Researcher: Which surface does the binder cover on this target, cell division protein ZapB from a Gemmatimonadota bacterium?

The target sequence is: MDKRLGMLEARIVALEDKLDRRLDYLENKMDRRLNYLENKMDRRIAALEDKMDTRIGRLEGVLITQQKAS

The starting minibinder is: SLEAILATPEGKEILTLASILADLRAAKRFRRQIARALRNGELGPRQIRIAQEAVDVMSQMADLAGDPTPENAARIARLFRELQRLQRRLN

Computed backbone of the complex, before any changes:
Amino acid sequence: MDKRLGMLEARIVALEDKLDRRLDYLENKMDRRLNYLENKMDRRIAALEDKMDTRIGRLEGVLITQQKAS
Amino acid sequence: SLEAILATPEGKEILTLASILADLRAAKRFRRQIARALRNGELGPRQIRIAQEAVDVMSQMADLAGDPTPENAARIARLFRELQRLQRRLN
């Protein structure tokens, strides 16, 4: 019984280190993937904003031209 | 949308990592519970055998997590269900 308790205790301590290393690895990997995805989304939003600004500028130009023609 | 983002390869990878992280975090909490019970002399001979089996299961989960594929996430999830059954038997 005492030898089994000592072996189990040693295995529990070793398991803590293994779990901590795996968690650190996965957490860092997830952070990198989330940052990549976030940057990709920000670039798409900026591109959509640029397209909207271009379309608004074209509409303003048409309105100004129509006002001058009248 | 969130659904469109999660359908991408990057989104599916994130869901796989999240699944494995959740299972490993739960395993870490259970390891701490066993460690405390062992230090406090709260485990009888049958419970020590259950605890040894639980350590084996958690070690297998940790080994698979080194390669975080969807297949290994599914294997980890099955091991986690076995771990939960052992936890109930320990109590």

Modeller: It lies along a helical stripe of leucines, isoleucine and methionines, bordered by charged residues, from about target Arg4 to Met41. Every structure and binding outcome here is computed, with nothing measured. Each trial mutates the template, the best binder so far.

Researcher: Is binding diminished with isoleucine in place of Leu17, phenylalanine in place of Arg31, isoleucine in place of Gln52 and glutamate in place of Val55?

Modeller: Yes, it is predicted to fall sharply, and no reliable pose emerges. Binder Arg31 loses its salt bridge to target Glu16, while Glu55 puts charge where valine meets target Leu15. Either might contribute.

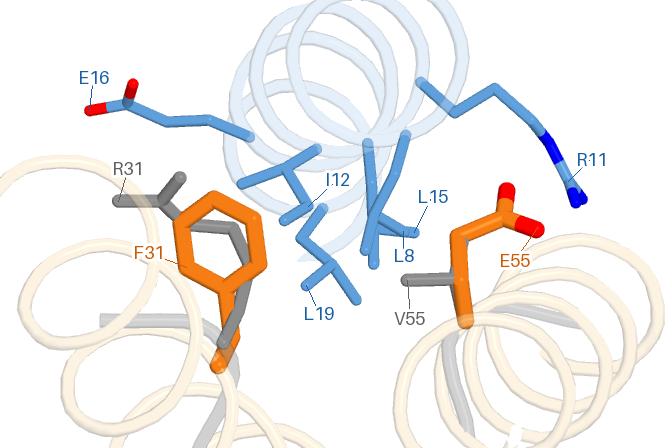
Phenylalanine at 31 and glutamate at 55 near target Leu15 and Glu16, with old side chains gray, new ones orange and target residues blue. In every panel, a dashed line is a polar contact in that particular model; a bond that most other predictions lack is treated as absent in the text.

Researcher: Would arginine in place of Leu38, histidine in place of Asp56, isoleucine in place of Met58 and leucine in place of Ala65 make the binder better?

Modeller: Probably not; it looks far worse, with no dependable placement. In the template, Leu38 rests against target Leu8 and Asp56 pairs with target Arg11. Arginine and histidine plausibly suit those jobs poorly.

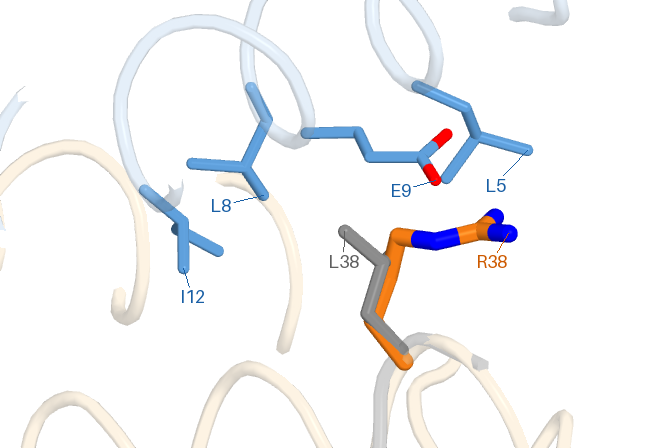
Arginine at 38 near target Leu5, Leu8, Glu9 and Ile12.

Researcher: Would arginine in place of Pro45 and serine in place of Arg49 count as affinity-maturing?

Modeller: No, predicted affinity erodes severely and the pose becomes uncertain. Neither original residue, both in the binder's third helix, holds a steady target contact, so the contacts don't explain it.

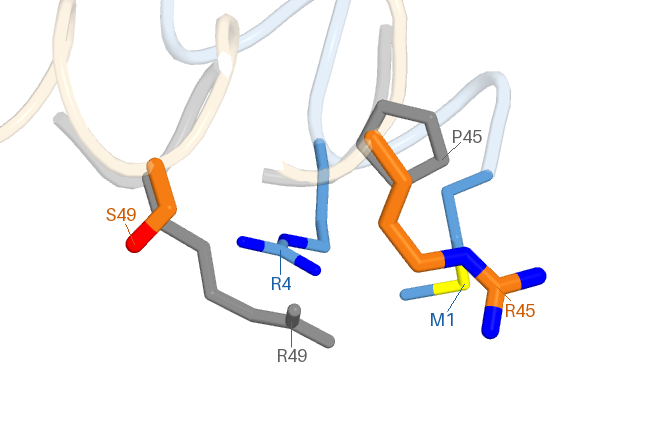
Arginine at 45 and serine at 49, with target Met1 and Arg4.

Researcher: Do valine in place of Ile14, methionine in place of Lys28, tryptophan in place of Arg31 and tryptophan in place of Asp63 gain affinity?

Modeller: No, they reduce predicted affinity. The binder moves along the helix, giving up its salt bridges to target Asp20, Glu16 and Lys18. Trp31 now meets target Leu34 and Leu37, and Met28 meets target Met41.

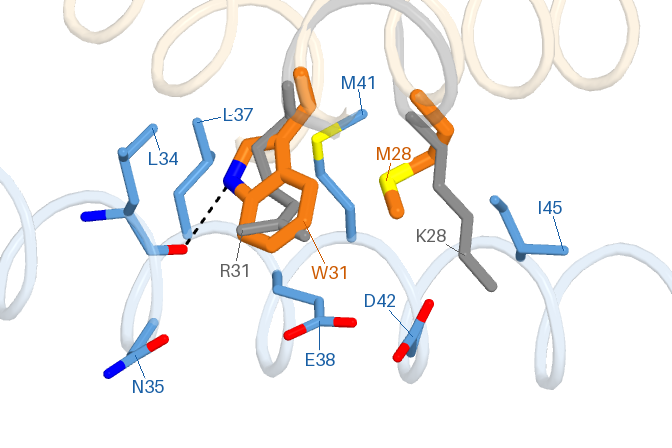
Tryptophan at 31 and methionine at 28 near target Leu34, Leu37 and Met41.

Researcher: Summarise the binding consequence of alanine in place of both Leu15 and Leu17, valine in place of Ala18 and leucine in place of Val55.

Modeller: Reduced binding is predicted, again in a shifted pose. Binder position 55 leaves target Arg11 and Leu15 for the stretch from Met30 to Leu37. Shortening binder Leu17, which covers target Lys29 and Met30 in the template, may loosen the original placement.

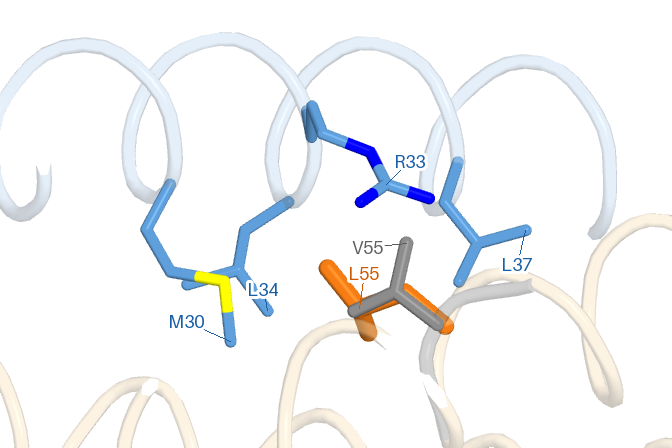
Leucine at 55 with target Met30, Arg33, Leu34 and Leu37.

Researcher: Is binding diminished with arginine in place of Lys28 and lysine in place of Gly66?

Modeller: No, it is predicted to be about the same, so the template stays. Yet the binder relocates: position 28 pairs with target Asp42 instead of Asp20, and Lys66 lies against target Arg44. The target's repetitive sequence probably offers similar surroundings at both sites.

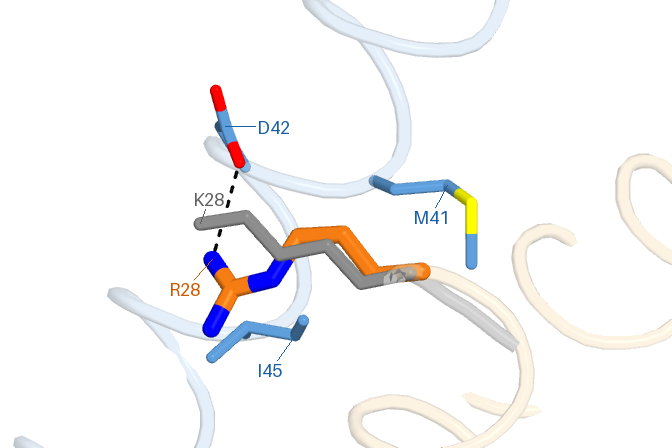
Arginine at 28 with target Met41, Asp42 and Ile45.

Researcher: Would valine in place of Ala27, tryptophan in place of Leu38, aspartate in place of Val55 and glutamine in place of Pro68 improve the binder?

Modeller: Probably not; it looks much worse, with no trustworthy pose. Tryptophan may crowd target Leu8, while aspartate and glutamine replace nonpolar contacts with target Leu15, Tyr25 and Leu26. Their separate effects are unknown.

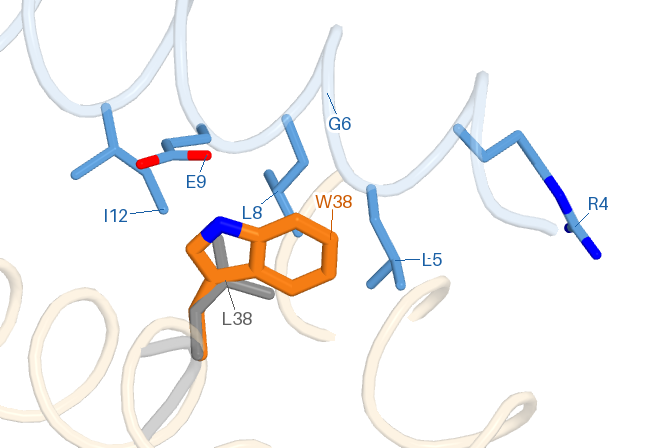
Tryptophan at 38 near target Leu5, Leu8 and Ile12.

Researcher: Would glutamate in place of Gln52 and aspartate in place of Ser59 be affinity-maturing?

Modeller: Yes, predicted affinity matures, and this becomes the template. On the binder's third helix, Glu52 keeps its contact with target Leu8 and adds a salt bridge to Arg4. Asp59 turns a hydrogen bond with target Lys18 into a salt bridge. Acids seem to suit this basic edge, though neither mutation is tested alone.

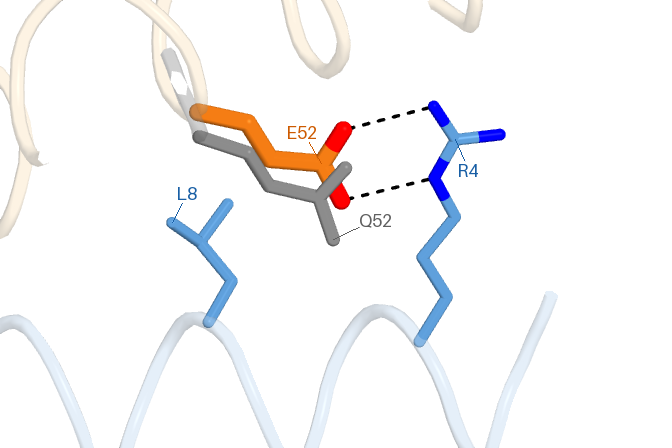
Glutamate at 52 with target Arg4 and Leu8.

Researcher: Is there an affinity gain from leucine in place of Ile5, aspartate in place of both Glu13 and Leu17, and glutamate in place of Leu24?

Modeller: No, modelled affinity drops steeply. The binder shifts, with Asp13 pairing with target Arg55 and Asp17 with target Lys51. Positions 17 and 24 previously cover target Met30 and Leu23, nonpolar partners that probably disfavor acids.

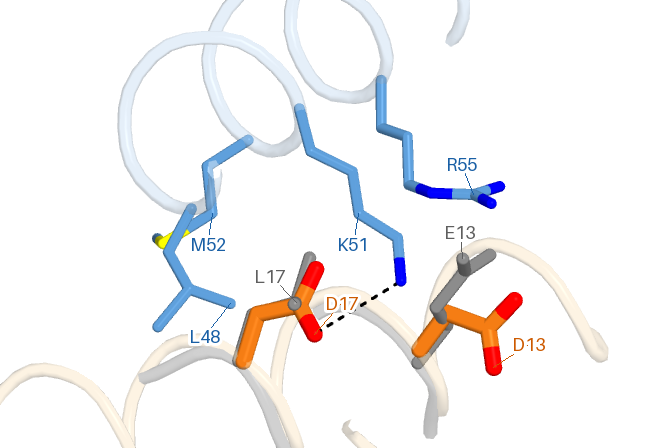
Aspartates at 13 and 17 near target Lys51 and Arg55.

Researcher: Summarise the effect on binding of isoleucine in place of Leu21 and leucine in place of Arg31.

Modeller: Greatly reduced binding is predicted, without a credible pose. Binder Leu21 normally touches target Leu26, Glu27 and Met30, and isoleucine's early branching may fit badly there. Leucine at 31 cannot make arginine's polar bonds to target Glu16 and the Ile12 backbone, but this pair cannot show which mutation matters.

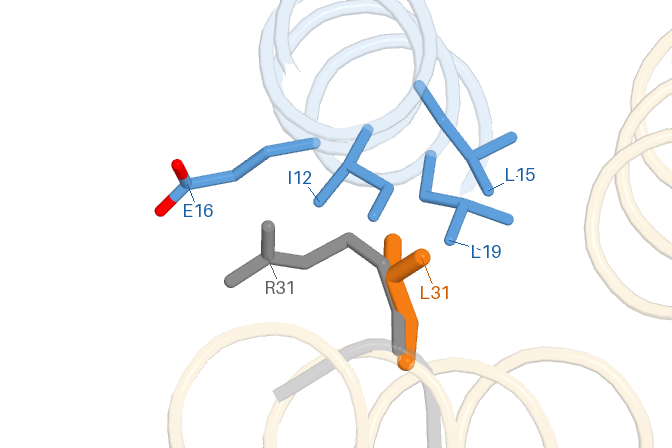
Leucine at 31 near target Ile12, Leu15, Glu16 and Leu19.

Researcher: Is binding diminished with tryptophan in place of Lys28 and glutamate in place of Pro68?

Modeller: Yes, heavily, according to the prediction. Trp28 abandons target Asp20 for Met41, Asp42 and Ile45, while Glu68, in a binder loop, leaves target Tyr25 and Leu26 to pair with Lys51. Binder Ile20 and Ala65 also lose their usual partners, so the new bonds apparently fail to compensate.

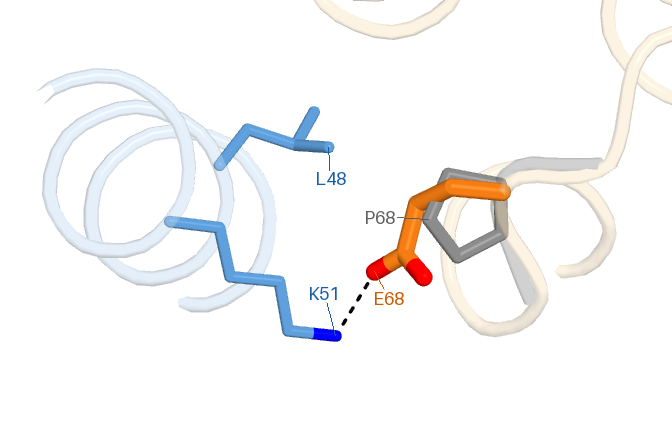
Glutamate at 68 with target Leu48 and Lys51.

Researcher: Would lysine in place of Glu10, proline in place of Lys28, glutamate in place of Asp56 and histidine in place of Ala62 make a better binder?

Modeller: Probably not; it looks far worse and finds no convincing pose. Lys10 reverses a charge facing target Lys40, proline may disrupt the binder's second helix, and histidine may be too large where alanine nestles against target Lys18 and Arg22.

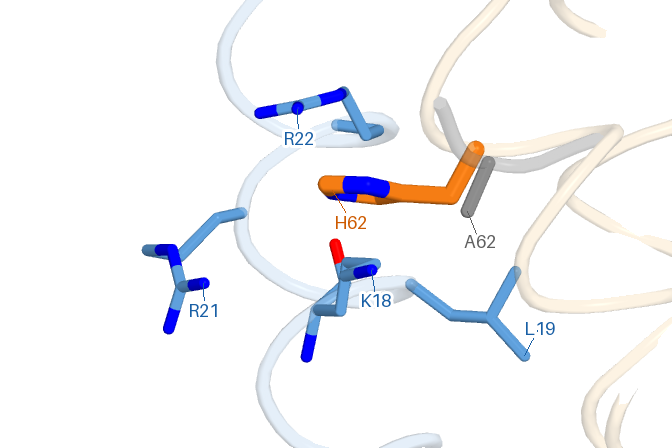
Histidine at 62 near target Lys18 and Arg22.

Researcher: Would arginine in place of Leu17 and lysine in place of Ala18 mature affinity?

Modeller: No, computed affinity erodes badly, and the placement is unreliable. Both original residues face target Met30. Two positive charges there, close to target Lys29 and Arg33, could spoil packing and add repulsion.

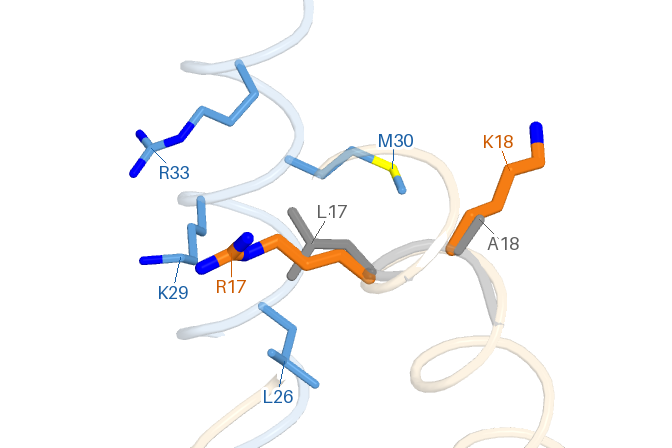
Arginine at 17 and lysine at 18 near target Lys29, Met30 and Arg33.

Researcher: Are serine in place of Ala51, tryptophan in place of Asp59, glutamine in place of Ala62 and valine in place of Pro68 gain-of-affinity mutations?

Modeller: No, together they greatly reduce predicted affinity. The binder slides, setting Trp59 against target Tyr36, Leu37 and Lys40, and moving the backbone hydrogen bond at 62 from target Arg22 to Arg44. Losing the salt bridge to target Lys18 may contribute.

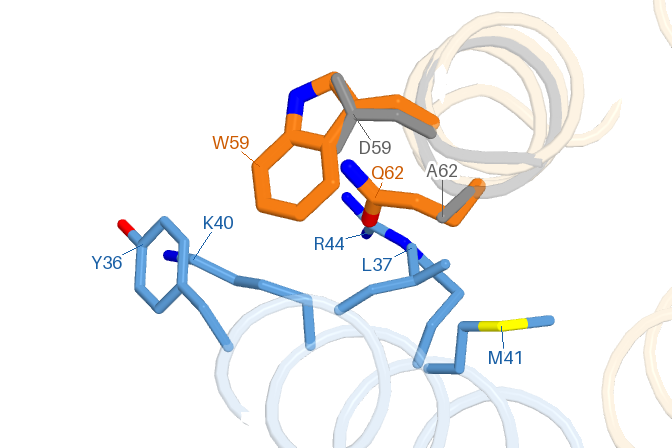
Tryptophan at 59 and glutamine at 62 near target Tyr36, Lys40 and Arg44.

Researcher: Summarise the binding consequence of glycine in place of Glu13, asparagine in place of Leu21, alanine in place of Ile48 and leucine in place of Ala65.

Modeller: Much weaker binding is expected, at the same site. Gly13 loses the salt bridge to target Arg33, Ala48 only grazes target Leu5, and binder Pro68 lets go of target Tyr25 and Leu26. Asn21 still touches target Leu26 and Met30, and Leu65 still meets target Arg22. A few new contacts elsewhere seem insufficient.

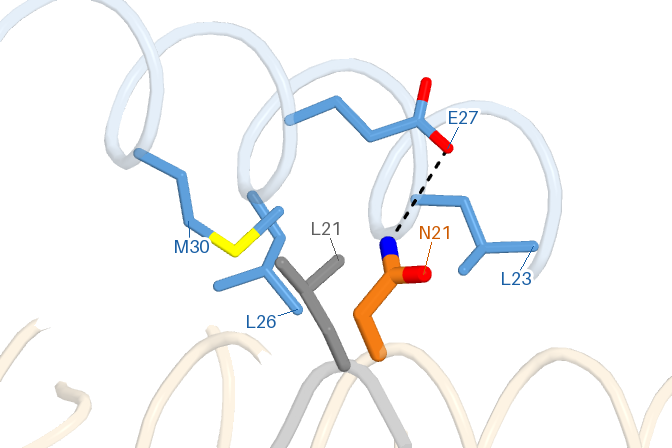
Asparagine at 21 with target Leu23, Leu26, Glu27 and Met30.

Researcher: Is binding diminished with lysine in place of Leu21, leucine in place of Arg31, aspartate in place of Arg49 and glutamate in place of Asp63?

Modeller: No, it is predicted to be enhanced, and all four enter the template. Asp49 replaces a like charge near target Arg4 with a salt bridge, and the longer Glu63 reaches target Arg22 as well as Lys18. Leu31 lies against target Ile12, Leu15 and Glu16, while binder Arg32 takes over the Glu16 bridge. Lys21 makes only light contact, and binder Arg25 loses its bridge to target Glu27. Leucine at 31 fares poorly alongside isoleucine at 21, so its value seems to depend on the accompanying mutations.

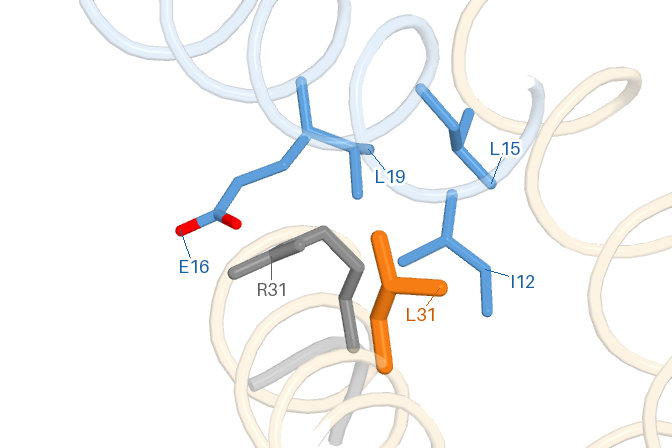
Leucine at 31 with target Ile12, Leu15, Glu16 and Leu19.

Researcher: Would glutamine in place of Glu10, aspartate in place of Glu52, proline in place of Val55 and lysine in place of Gly66 make the binder better?

Modeller: Probably not; it looks far worse, with no settled pose. Proline may distort the binder's third helix where valine contacts target Arg11 and Leu15, and the shorter Asp52 may struggle to reach target Arg4.

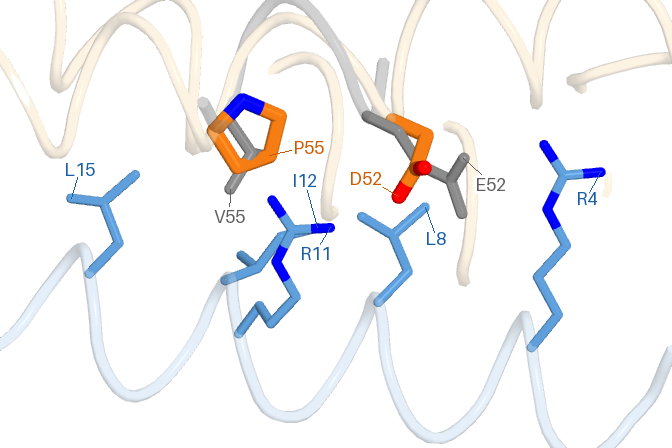
Proline at 55 and aspartate at 52 near target Arg4, Arg11 and Leu15.

Researcher: Would tryptophan in place of Ala18 and threonine in place of Asp56 be affinity-maturing?

Modeller: No, predicted affinity stays roughly flat, so neither is kept. Trp18 makes fuller contact with target Met30, while Thr56 trades the salt bridge to target Arg11 for a hydrogen bond. These might offset each other, or both matter little.

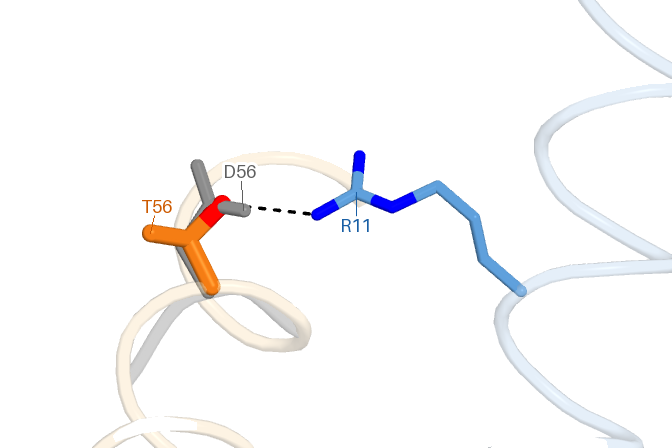
Threonine at 56 with target Arg11.

Researcher: Which design comes out best overall?

Modeller: The one carrying Lys21, Leu31, Asp49, Glu52, Asp59 and Glu63. It is predicted to bind far better than the start, with a confidently modelled interface.

Its sequence is: SLEAILATPEGKEILTLASIKADLRAAKRFLRQIARALRNGELGPRQIDIAEEAVDVMDQMAELAGDPTPENAARIARLFRELQRLQRRLN

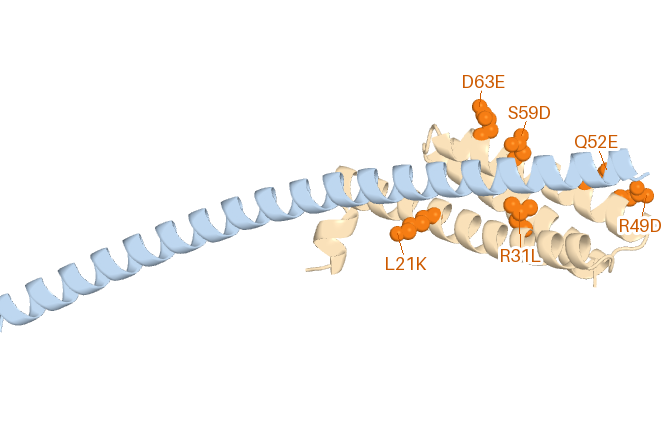
The final complex, with the target pale blue, the binder pale orange and side chains differing from the start as orange spheres.

Researcher: What does this target want from a binder?

Modeller: The predictions favor nonpolar side chains along its hydrophobic stripe: binder Ile48 and Leu38 at target Leu5 and Leu8; Leu31, Val55 and Met58 around target Leu15; and Leu24, Ile20, Leu17 and Ile14 along target Leu23 to Leu34. Small Ala62 and loop residue Pro68 cover the edge from target Lys18 to Lys29.

They also favor matching the bordering charges, with acids at binder 49 and 52 for target Arg4, at 59 and 63 for target Lys18 and Arg22, and at 13 for target Arg33. Binder Lys28 and Arg32 answer target Asp20 and Glu16, while position 56 appears to tolerate a neutral hydrogen-bonding residue.

They disfavor charges at binder 17, 24, 38 and 55, prolines within the contacting helices, and bulk at 62, though this evidence comes from combined mutations. On so repetitive a helix, a new contact may simply mean the binder has slid, and no relocated variant is predicted to beat its template.